# Fitting a nanobody to a SpoIIAA-like protein

The surface this nanobody covers is a largely nonpolar patch of helices, with charged residues at its rim and a short loop alongside. It belongs to a SpoIIAA-like protein from Pseudomonadota, and the sequence used may be a single domain of that protein. Every structure and every effect on binding described here is computed by a predictive model, not measured.

Target sequence: MPVHLEFFHPDRIVVGIGRGNVTLEECREFVAGLARAGALHYRKIIDVTSVVPAAVGPVNLIAIEQVLAEHAKERGLVRGPLAIVVERGRSENAVAFKAMAPADRPIEVFYTVREARDWLLRQPVTQPERKAPVAPPVTQ

Starting nanobody: QLQLVESGGGLVQAGGSLRLSCTASGSVAGMGWFRQGPGKEREFVAYIRVSDGTTYYADSVKGRFTISRDNAKNTLYLQMNSLKSEDTAVYYCAARPSPYSPYMVWGKGTRVTVSS

Predicted starting complex, target first:
């Protein structure tokens, strides 16, 4: 399996470690795995230091974000904060993705899993389900 | 709903220049250009965030391409200079309708062919 998942249920954290050429189909399977484990709302560390650069391009990252959002919406869940761990000198794709991503959750880029975990533990605890509807933005 | 209309594609010699345009029919939080070359997957080219004007470029186009936006016309531009045969692709405009939408809206694309 090109993405290894490790769940820390008491902390509501999931760590995903990608290796090699991760395809969109494998990303869909990754999201389905989060859904089966009840972890769509978990705080997420995604380590792509061992993923080929083409597989972590902003197009692929946008595609997986859409799949995750669809699964969460279907279940009435919010998505947790996202920490992306990249190899030093290879942060530009993740930074571009962060800039293009929706503003509905914190996203940050790190060089080590330890930094990512420290940052996640400082984030607000993610509620598993949406409460009363929030008024839509005025501009829309 | 939100619609994107690209224009400006065509045939150009290597070393030449071309300017792409994309007009959005409604509000956007960000817009960008992506491209798909023959036998390749769609790849990121450039993006601009509307709120602060911050721009992002793929390494392969830095220094040669410039993304810009005319807010009054709701129009995105891509100025492409020093074109190479590797830039041959269908160029797609994409937009995020609001800051909170997880979805990108895509245009139908405009073809750019760079001849050697």
């Amino acid at each position: 399996m090109p993405v290894h998942l490790e769940f820390f249920h008491p902390d509501r954290i999931v760590v995903g470690i990608g290796r090699g050429n991760v395809t969109l189909e494998e990303c869909r399977e990754f999201v389905a795995g989060l859904a089966r484990a009840g972890a769509l709302h978990y705080r997420k560390i995604i380590d792509v230091t061992s993923v080929v650069p083409a597989a972590v391009g902003p197009v692929n990252l946008i595609a997986i974000e859409q799949v995750l959002a669809e699964h969460a919406k279907e279940r009435g869940l919010v998505r947790g904060p996202l920490a992306i761990v990249v190899e030093r000198g290879r942060s530009e794709n993740a930074v571009a993705f962060k800039a293009m991503a929706p503003a509905d959750r914190p996203i940050e880029v790190f060089y080590t899993v330890r930094e990512a975990r420290d940052w996640l533990l400082r984030q607000p605890v993610t509620q598993p389900e949406r409460k009363a509807p929030v008024a839509p933005p005025v501009t829309q | 709903q939100l619609q994107l209309v690209e224009s400006g594609g065509g045939l150009v010699q290597a070393g030449g220049s071309l300017r792409l345009s994309c007009t959005a029919s409604g509000s956007v939080a960000g817009m960008g250009w992506f491209r798909q070359g023959p036998g390749k997957e769609r790849e990121f080219v450039a993006y601009i965030r509307v709120s602060d004007g911050t721009t992002y470029y793929a390494d392969s186009v830095k220094g040669r391409f410039t993304i810009s936006r005319d807010n009054a016309k709701n129009t995105l531009y891509l100025q492409m200079n020093s074109l190479k045969s590797e830039d041959t692709a269908v160029y797609y405009c994409a937009a995020r309708p609001s800051p909170y939408s997880p979805y990108m809206v895509w245009g139908k694309g405009t073809r750019v062919t760079v001849s050697s």

Numbering runs sequentially along each chain and follows no antibody scheme.

In the starting model, binder Phe34, Phe44 and Tyr47 gather around target Met100, while binder Tyr56 lies over target Val95, Ala96 and Ala99. Target Glu92 forms a salt bridge with binder Lys62 and sits near the like charge of binder Asp59. The nanobody's third binding loop, CDR3, meets both the target stretch from Met100 to Asp104 and the helix carrying Gln66, Ala69 and Glu70.

Each trial makes one replacement in the binder and compares the result with the baseline, the best design so far.

## CDR3 and the outlying CDR1

Trial 1 makes Ser101→Gln in CDR3. Seemingly, the variant's predicted affinity for the target is lower than the baseline's. The serine only grazes target Pro102, yet with glutamine the model cannot place the nanobody reliably. A longer side chain may not suit this part of the loop, although there are no dependable new contacts to confirm that. Serine stays.

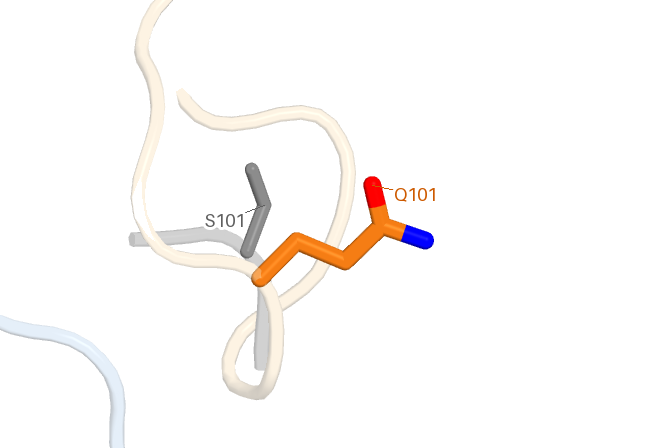
Ser101→Gln, with the old side chain in gray and the new one in orange; target residues, blue in these close-ups, are too distant to be drawn here. These views use one predicted model apiece and draw its polar contacts as dashes; some don't hold up in repeat predictions, and the text doesn't count them.

Trial 2 is Ser98→Thr, also in CDR3. If it goes ahead, the baseline is expected to be roughly matched as a binder. Neither residue keeps a steady contact with the target, and threonine preserves the hydroxyl while adding a methyl group. Binder Pro102 stops resting on target Ala69, at no evident cost. The replacement is not kept.

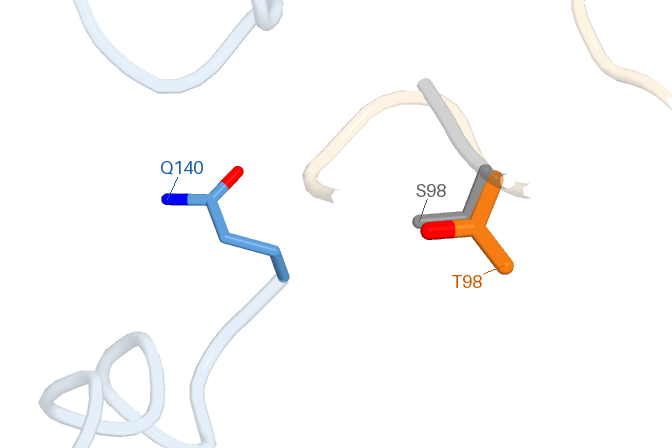
Ser98→Thr, shown with target Gln140.

Trial 3 tests Ser101→Arg. In silico, this should lower affinity for the target. In place of serine's light touch on target Pro102, the long, positively charged arginine leaves the model without a trustworthy arrangement of the complex. Glutamine and arginine differ in charge but are both larger than serine, which suggests a limit set by space or loop shape. The baseline stands.

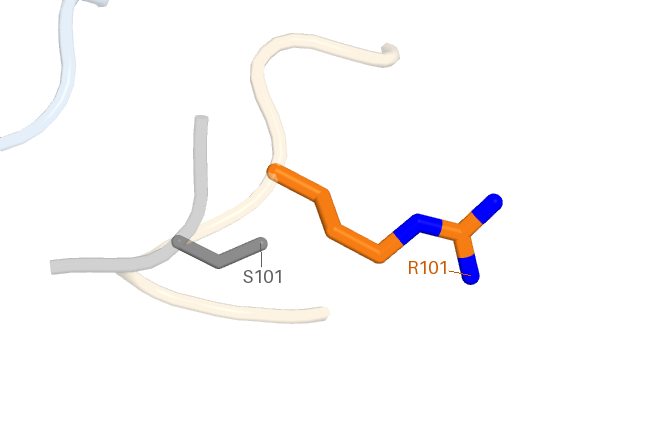
Ser101→Arg, with no target residue near enough to be drawn.

Trial 4 moves to the first binding loop, CDR1, with Ser27→Asn. The prediction flags it as possibly making no difference to affinity. Neither serine nor asparagine engages the target consistently, so exchanging a hydroxyl for an amide has little to act on. Ser27 remains.

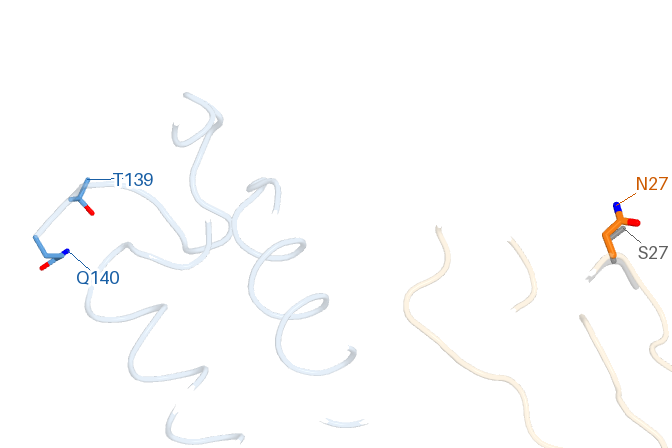
Ser27→Asn, shown with target Thr139 and Gln140.

Trial 5 returns to CDR3. Given Pro99→Leu, the model would expect essentially unaltered binding. The backbone of binder residue 99 forms a hydrogen bond with the backbone of target Ala103 both before and after. Because that bond uses no side-chain atoms, it is plausible that leucine can stand in for the proline ring. The baseline keeps proline.

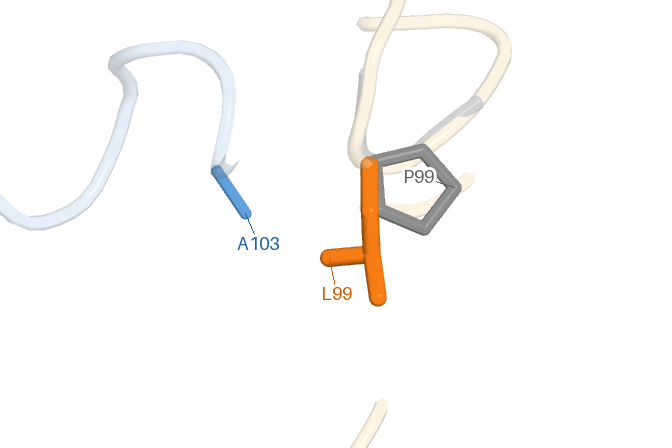
Pro99→Leu, shown with target Ala103.

Trial 6 makes Ser27→Asp, and the variant's computed affinity appears about the same as the baseline's. Aspartate brings a negative charge to CDR1 but, like serine, finds no lasting partner on the target. The position seems indifferent to the small polar residues tried, and the replacement is set aside.

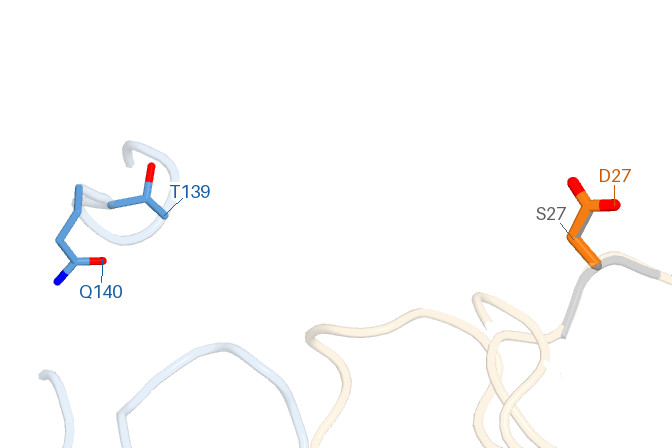
Ser27→Asp, shown with target Thr139 and Gln140.

## Around target Met100 and the adjoining loop

Trial 7 is Arg96→Met, near the start of CDR3. If it goes ahead, the baseline is predicted to be the better binder by a wide margin. Arginine donates a hydrogen bond to the backbone of target Met100 and lies against target Ala101 and Pro102. With methionine, no reliable complex emerges.

Target Met100 ends a helix, where backbone carbonyls are often free to accept hydrogen bonds and a positive charge is welcome. Methionine is long and flexible but offers neither a donor nor a charge, which probably accounts for the loss. Arg96 stays.

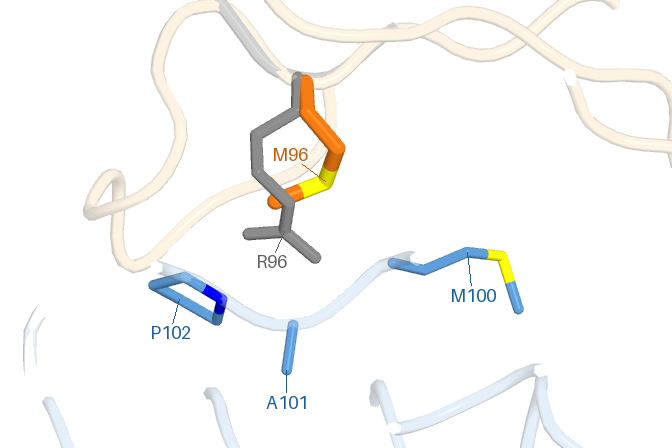
Arg96→Met, with the variant laid onto the earlier design's pose beside target Met100, Ala101 and Pro102.

Trial 8 tests Tyr100→Thr in CDR3. In silico, it should raise affinity for the target. Tyrosine rests on target Ala103 and Asp104, whereas threonine keeps only the contact with Asp104. Binder Pro102 also eases off target Ala69.

These losses do not explain the gain. A compact side chain may simply sit more comfortably beside the target loop than a bulky ring does. Thr100 enters the baseline.

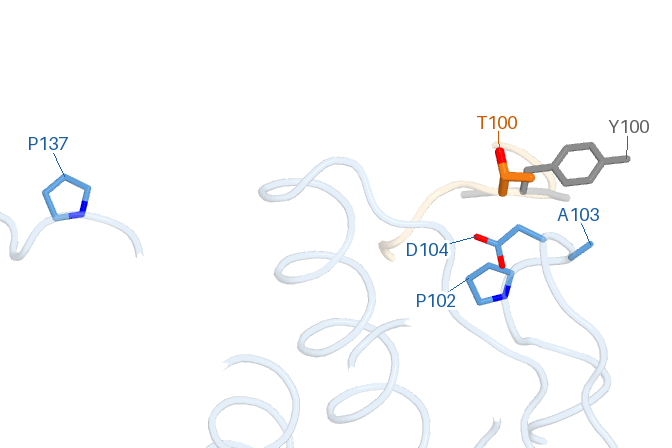
Tyr100→Thr, shown with target Pro102, Ala103, Asp104 and Pro137.

Trial 9 makes Tyr47→Met, on the strand leading into the second binding loop, CDR2. The model flags a possible loss of affinity. Tyrosine lies against target Met100, methionine reaches both Met100 and Ala99, and binder Pro102 regains its contact with target Ala69.

Touching more of the target is evidently no guarantee of a better design. One reading is that a rigid aromatic ring makes a better wall around target Met100 than a flexible chain. Tyr47 is retained.

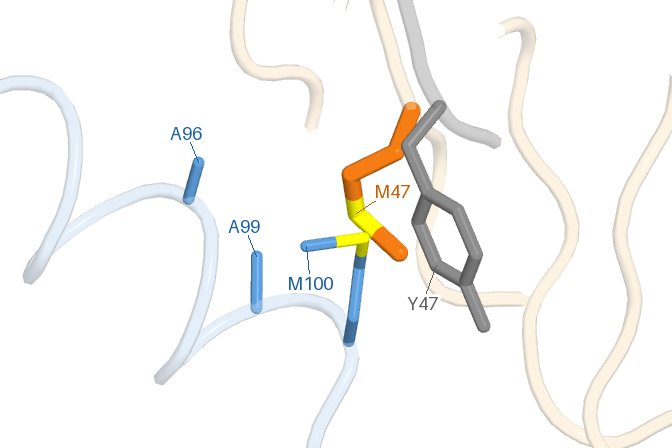
Tyr47→Met, shown with target Ala96, Ala99 and Met100.

Trial 10 introduces Arg96→Lys, for which the model would expect diminished binding. Lysine hydrogen-bonds to the backbone of target Met100 and Ala101 and leans on Met100. However, it gives up arginine's packing against target Ala101 and Pro102, and binder Phe44 loses its contact with target Met100.

A positive charge and a donor therefore seem to be only part of the requirement. Arginine's flat guanidinium group may also supply a surface that lysine's small tip cannot. The baseline keeps arginine.

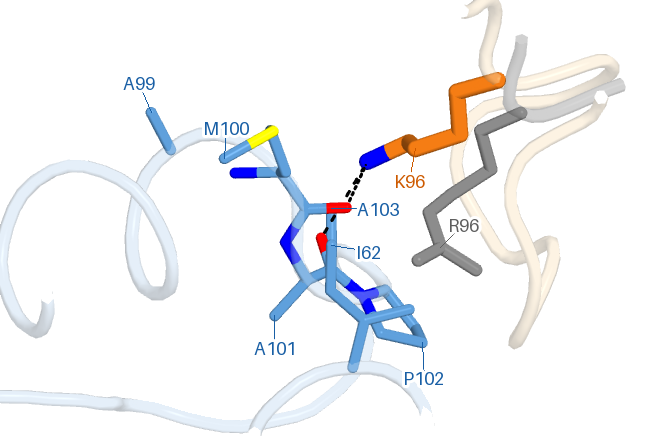
Arg96→Lys, shown with target Ile62 and the stretch from Ala99 to Ala103.

Trial 11 makes the same exchange in CDR2, Arg49→Lys. Seemingly, the variant's modelled affinity is higher than the baseline's. Arginine only brushes target Ala99, while lysine settles against it. The charge is unchanged, so the benefit probably comes from the slimmer side chain fitting against the small alanine. As positions 49 and 96 show, the effect of a conservative exchange depends on its surroundings. Lys49 is carried forward with Thr100.

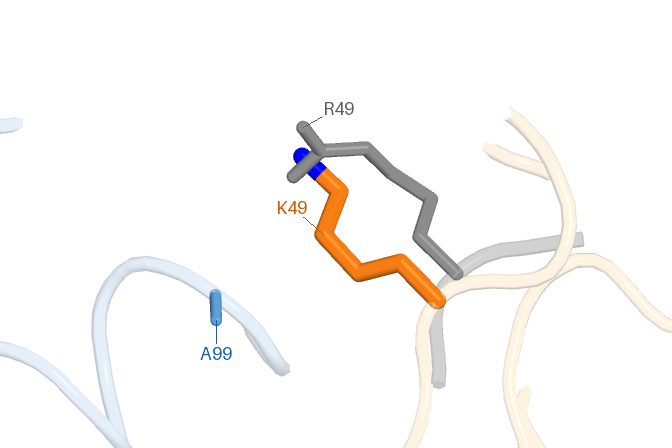
Arg49→Lys, shown with target Ala99.

Trial 12 is Pro99→Phe. If it goes ahead, the baseline is expected to remain the better binder. The backbone hydrogen bond to target Ala103 survives. Elsewhere, binder Asp59 gains a backbone hydrogen bond with target Glu92, and binder Pro102 again meets target Ala69.

Nothing in these contacts accounts for the decline. Since leucine is tolerated on an earlier baseline, the bulk of the aromatic ring is a likelier cause than the loss of proline itself. Pro99 stays.

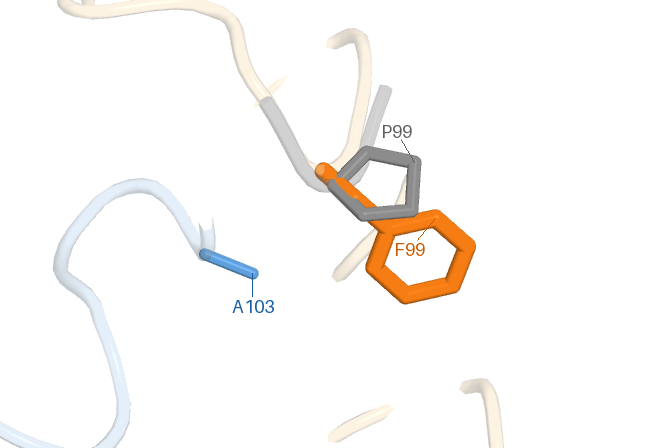
Pro99→Phe, shown with target Ala103.

Trial 13 tests Arg96→Val. In silico, this should lower affinity sharply. Valine is short, branched and nonpolar, so its side chain cannot reproduce the hydrogen bond to target Met100 and is unlikely to reach across target Ala101 and Pro102. As with methionine, the model finds no convincing placement for the nanobody. The replacement is rejected.

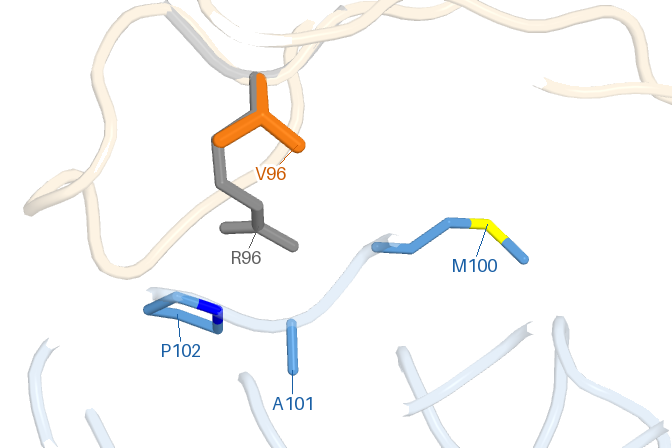
Arg96→Val, with the variant laid onto the earlier design's pose beside target Met100, Ala101 and Pro102.

## Between the target's loop and its helices

Trial 14 makes Ser101→Asp, which the prediction flags as a possible affinity loss. Aspartate skims target Pro102 just as serine does, so the contacts leave the result unexplained. Neutral, positive and negative replacements have now all fared worse here. Each is larger than serine, consistent with a CDR3 shape that prefers a small residue. Serine is kept.

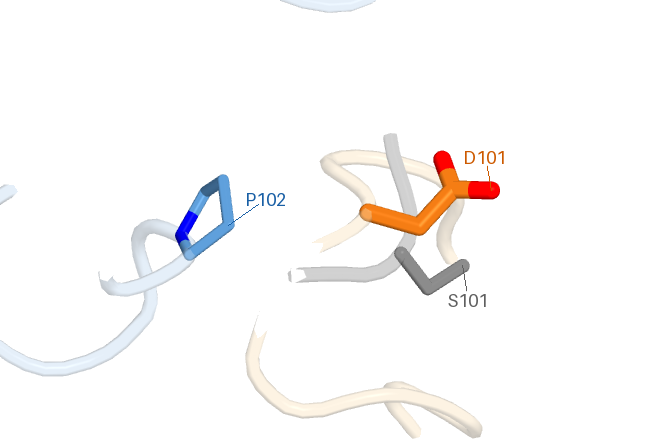
Ser101→Asp, shown with target Pro102.

Trial 15 changes the neighboring binder residue. Given Pro102→Ile, the model would expect improved binding. The binder's proline makes only glancing contact with target Gln66, Ala69 and Pro102. Isoleucine sits against target Ala69 and Lys73, which lie one turn apart on the same helix.

A branched hydrocarbon suits both an alanine methyl group and the nonpolar stem of a lysine, so better packing is a reasonable explanation. Removing proline may also let the backbone adjust. Ile102 joins Lys49 and Thr100 in the baseline.

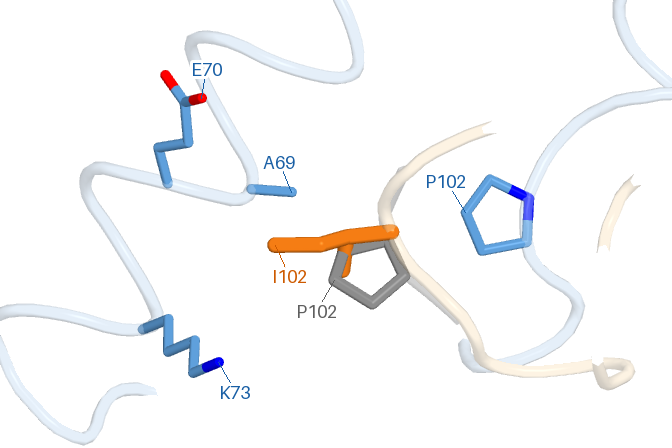
Binder Pro102→Ile, shown with target Ala69, Glu70, Lys73 and Pro102.

Trial 16 makes Thr100→Asn, and the variant's predicted affinity seems level with the baseline's. Asparagine lies against target Asp104, as threonine does. Their similar performance suggests that the position suits a compact polar residue without needing threonine's particular shape. Thr100 remains.

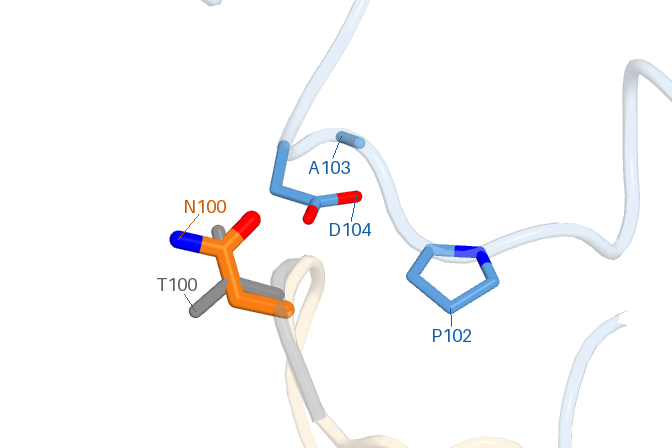
Thr100→Asn, shown with target Pro102, Ala103 and Asp104.

Trial 17 is Tyr56→Ile, on the strand leaving CDR2. If it goes ahead, the baseline is predicted to be about equalled as a binder. Tyrosine covers target Val95, Ala96 and Ala99, while isoleucine covers only the alanines. An aliphatic side chain apparently serves this nonpolar helix face about as well as a ring, even without reaching Val95. The baseline keeps Tyr56.

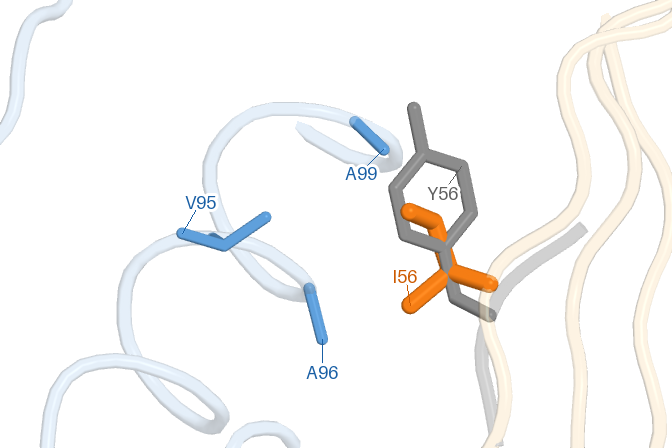
Tyr56→Ile, shown with target Val95, Ala96 and Ala99.

Trial 18 tests Arg96→Gln. In silico, affinity for the target should fall steeply. Where arginine bonds to target Met100 and rests on target Ala101 and Pro102, glutamine yields no dependable model of the complex. Glutamine can donate hydrogen bonds, but it is shorter and uncharged. Every neutral residue tried here brings a large setback and lysine a smaller one, which suggests that charge, reach and shape all contribute. Arg96 stays.

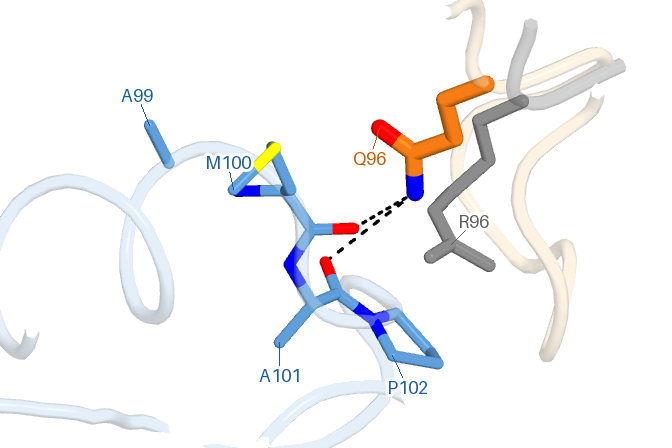
Arg96→Gln, shown with target Ala99, Met100, Ala101 and Pro102.

## The interface as a whole

The best design overall is the baseline set in trial 15, carrying Arg49→Lys/Tyr100→Thr/Pro102→Ile. It is predicted to bind far better than the starting nanobody, and its interface is modelled with confidence.

Final nanobody: QLQLVESGGGLVQAGGSLRLSCTASGSVAGMGWFRQGPGKEREFVAYIKVSDGTTYYADSVKGRFTISRDNAKNTLYLQMNSLKSEDTAVYYCAARPSPTSIYMVWGKGTRVTVSS

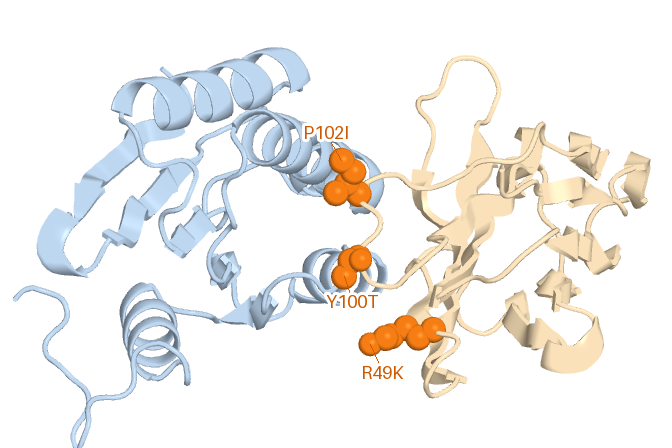
The whole final complex, with the target in pale blue, the binder in pale orange and the side chains that differ from the start as orange spheres.

The predictions favor a binder that covers this target's nonpolar helices and presents an arginine where the helix bearing Met100 ends. Binder Arg96 is the most sensitive position tested, bonding to the backbone of target Met100 and lying along target Ala101 and Pro102. Binder Phe34, Phe44 and Tyr47 surround target Met100, and the phenylalanines also reach target Val59 and Pro58, respectively. Tyrosine is preferred to methionine at position 47, while the phenylalanines remain untested.

Around that center, the model favors lysine at binder position 49 against target Ala99, a compact polar residue such as threonine or asparagine at 100 against target Asp104, and isoleucine at 102 against target Ala69 and Lys73. Binder position 56 accepts tyrosine or isoleucine, and 99 accepts proline or leucine while its backbone bonds to target Ala103. Binder Tyr103, also untested, hydrogen-bonds to target Glu70 in the final model. The polar exchanges at binder positions 27 and 98 make little difference.

On the binder, the predictions argue against replacing Arg96, especially with a neutral residue, and against enlarging Ser101, placing phenylalanine at 99 or trading Tyr47 for methionine. They also caution against choosing a replacement just because it adds contacts, since on this surface the fit of a side chain appears to matter more than how many residues it touches.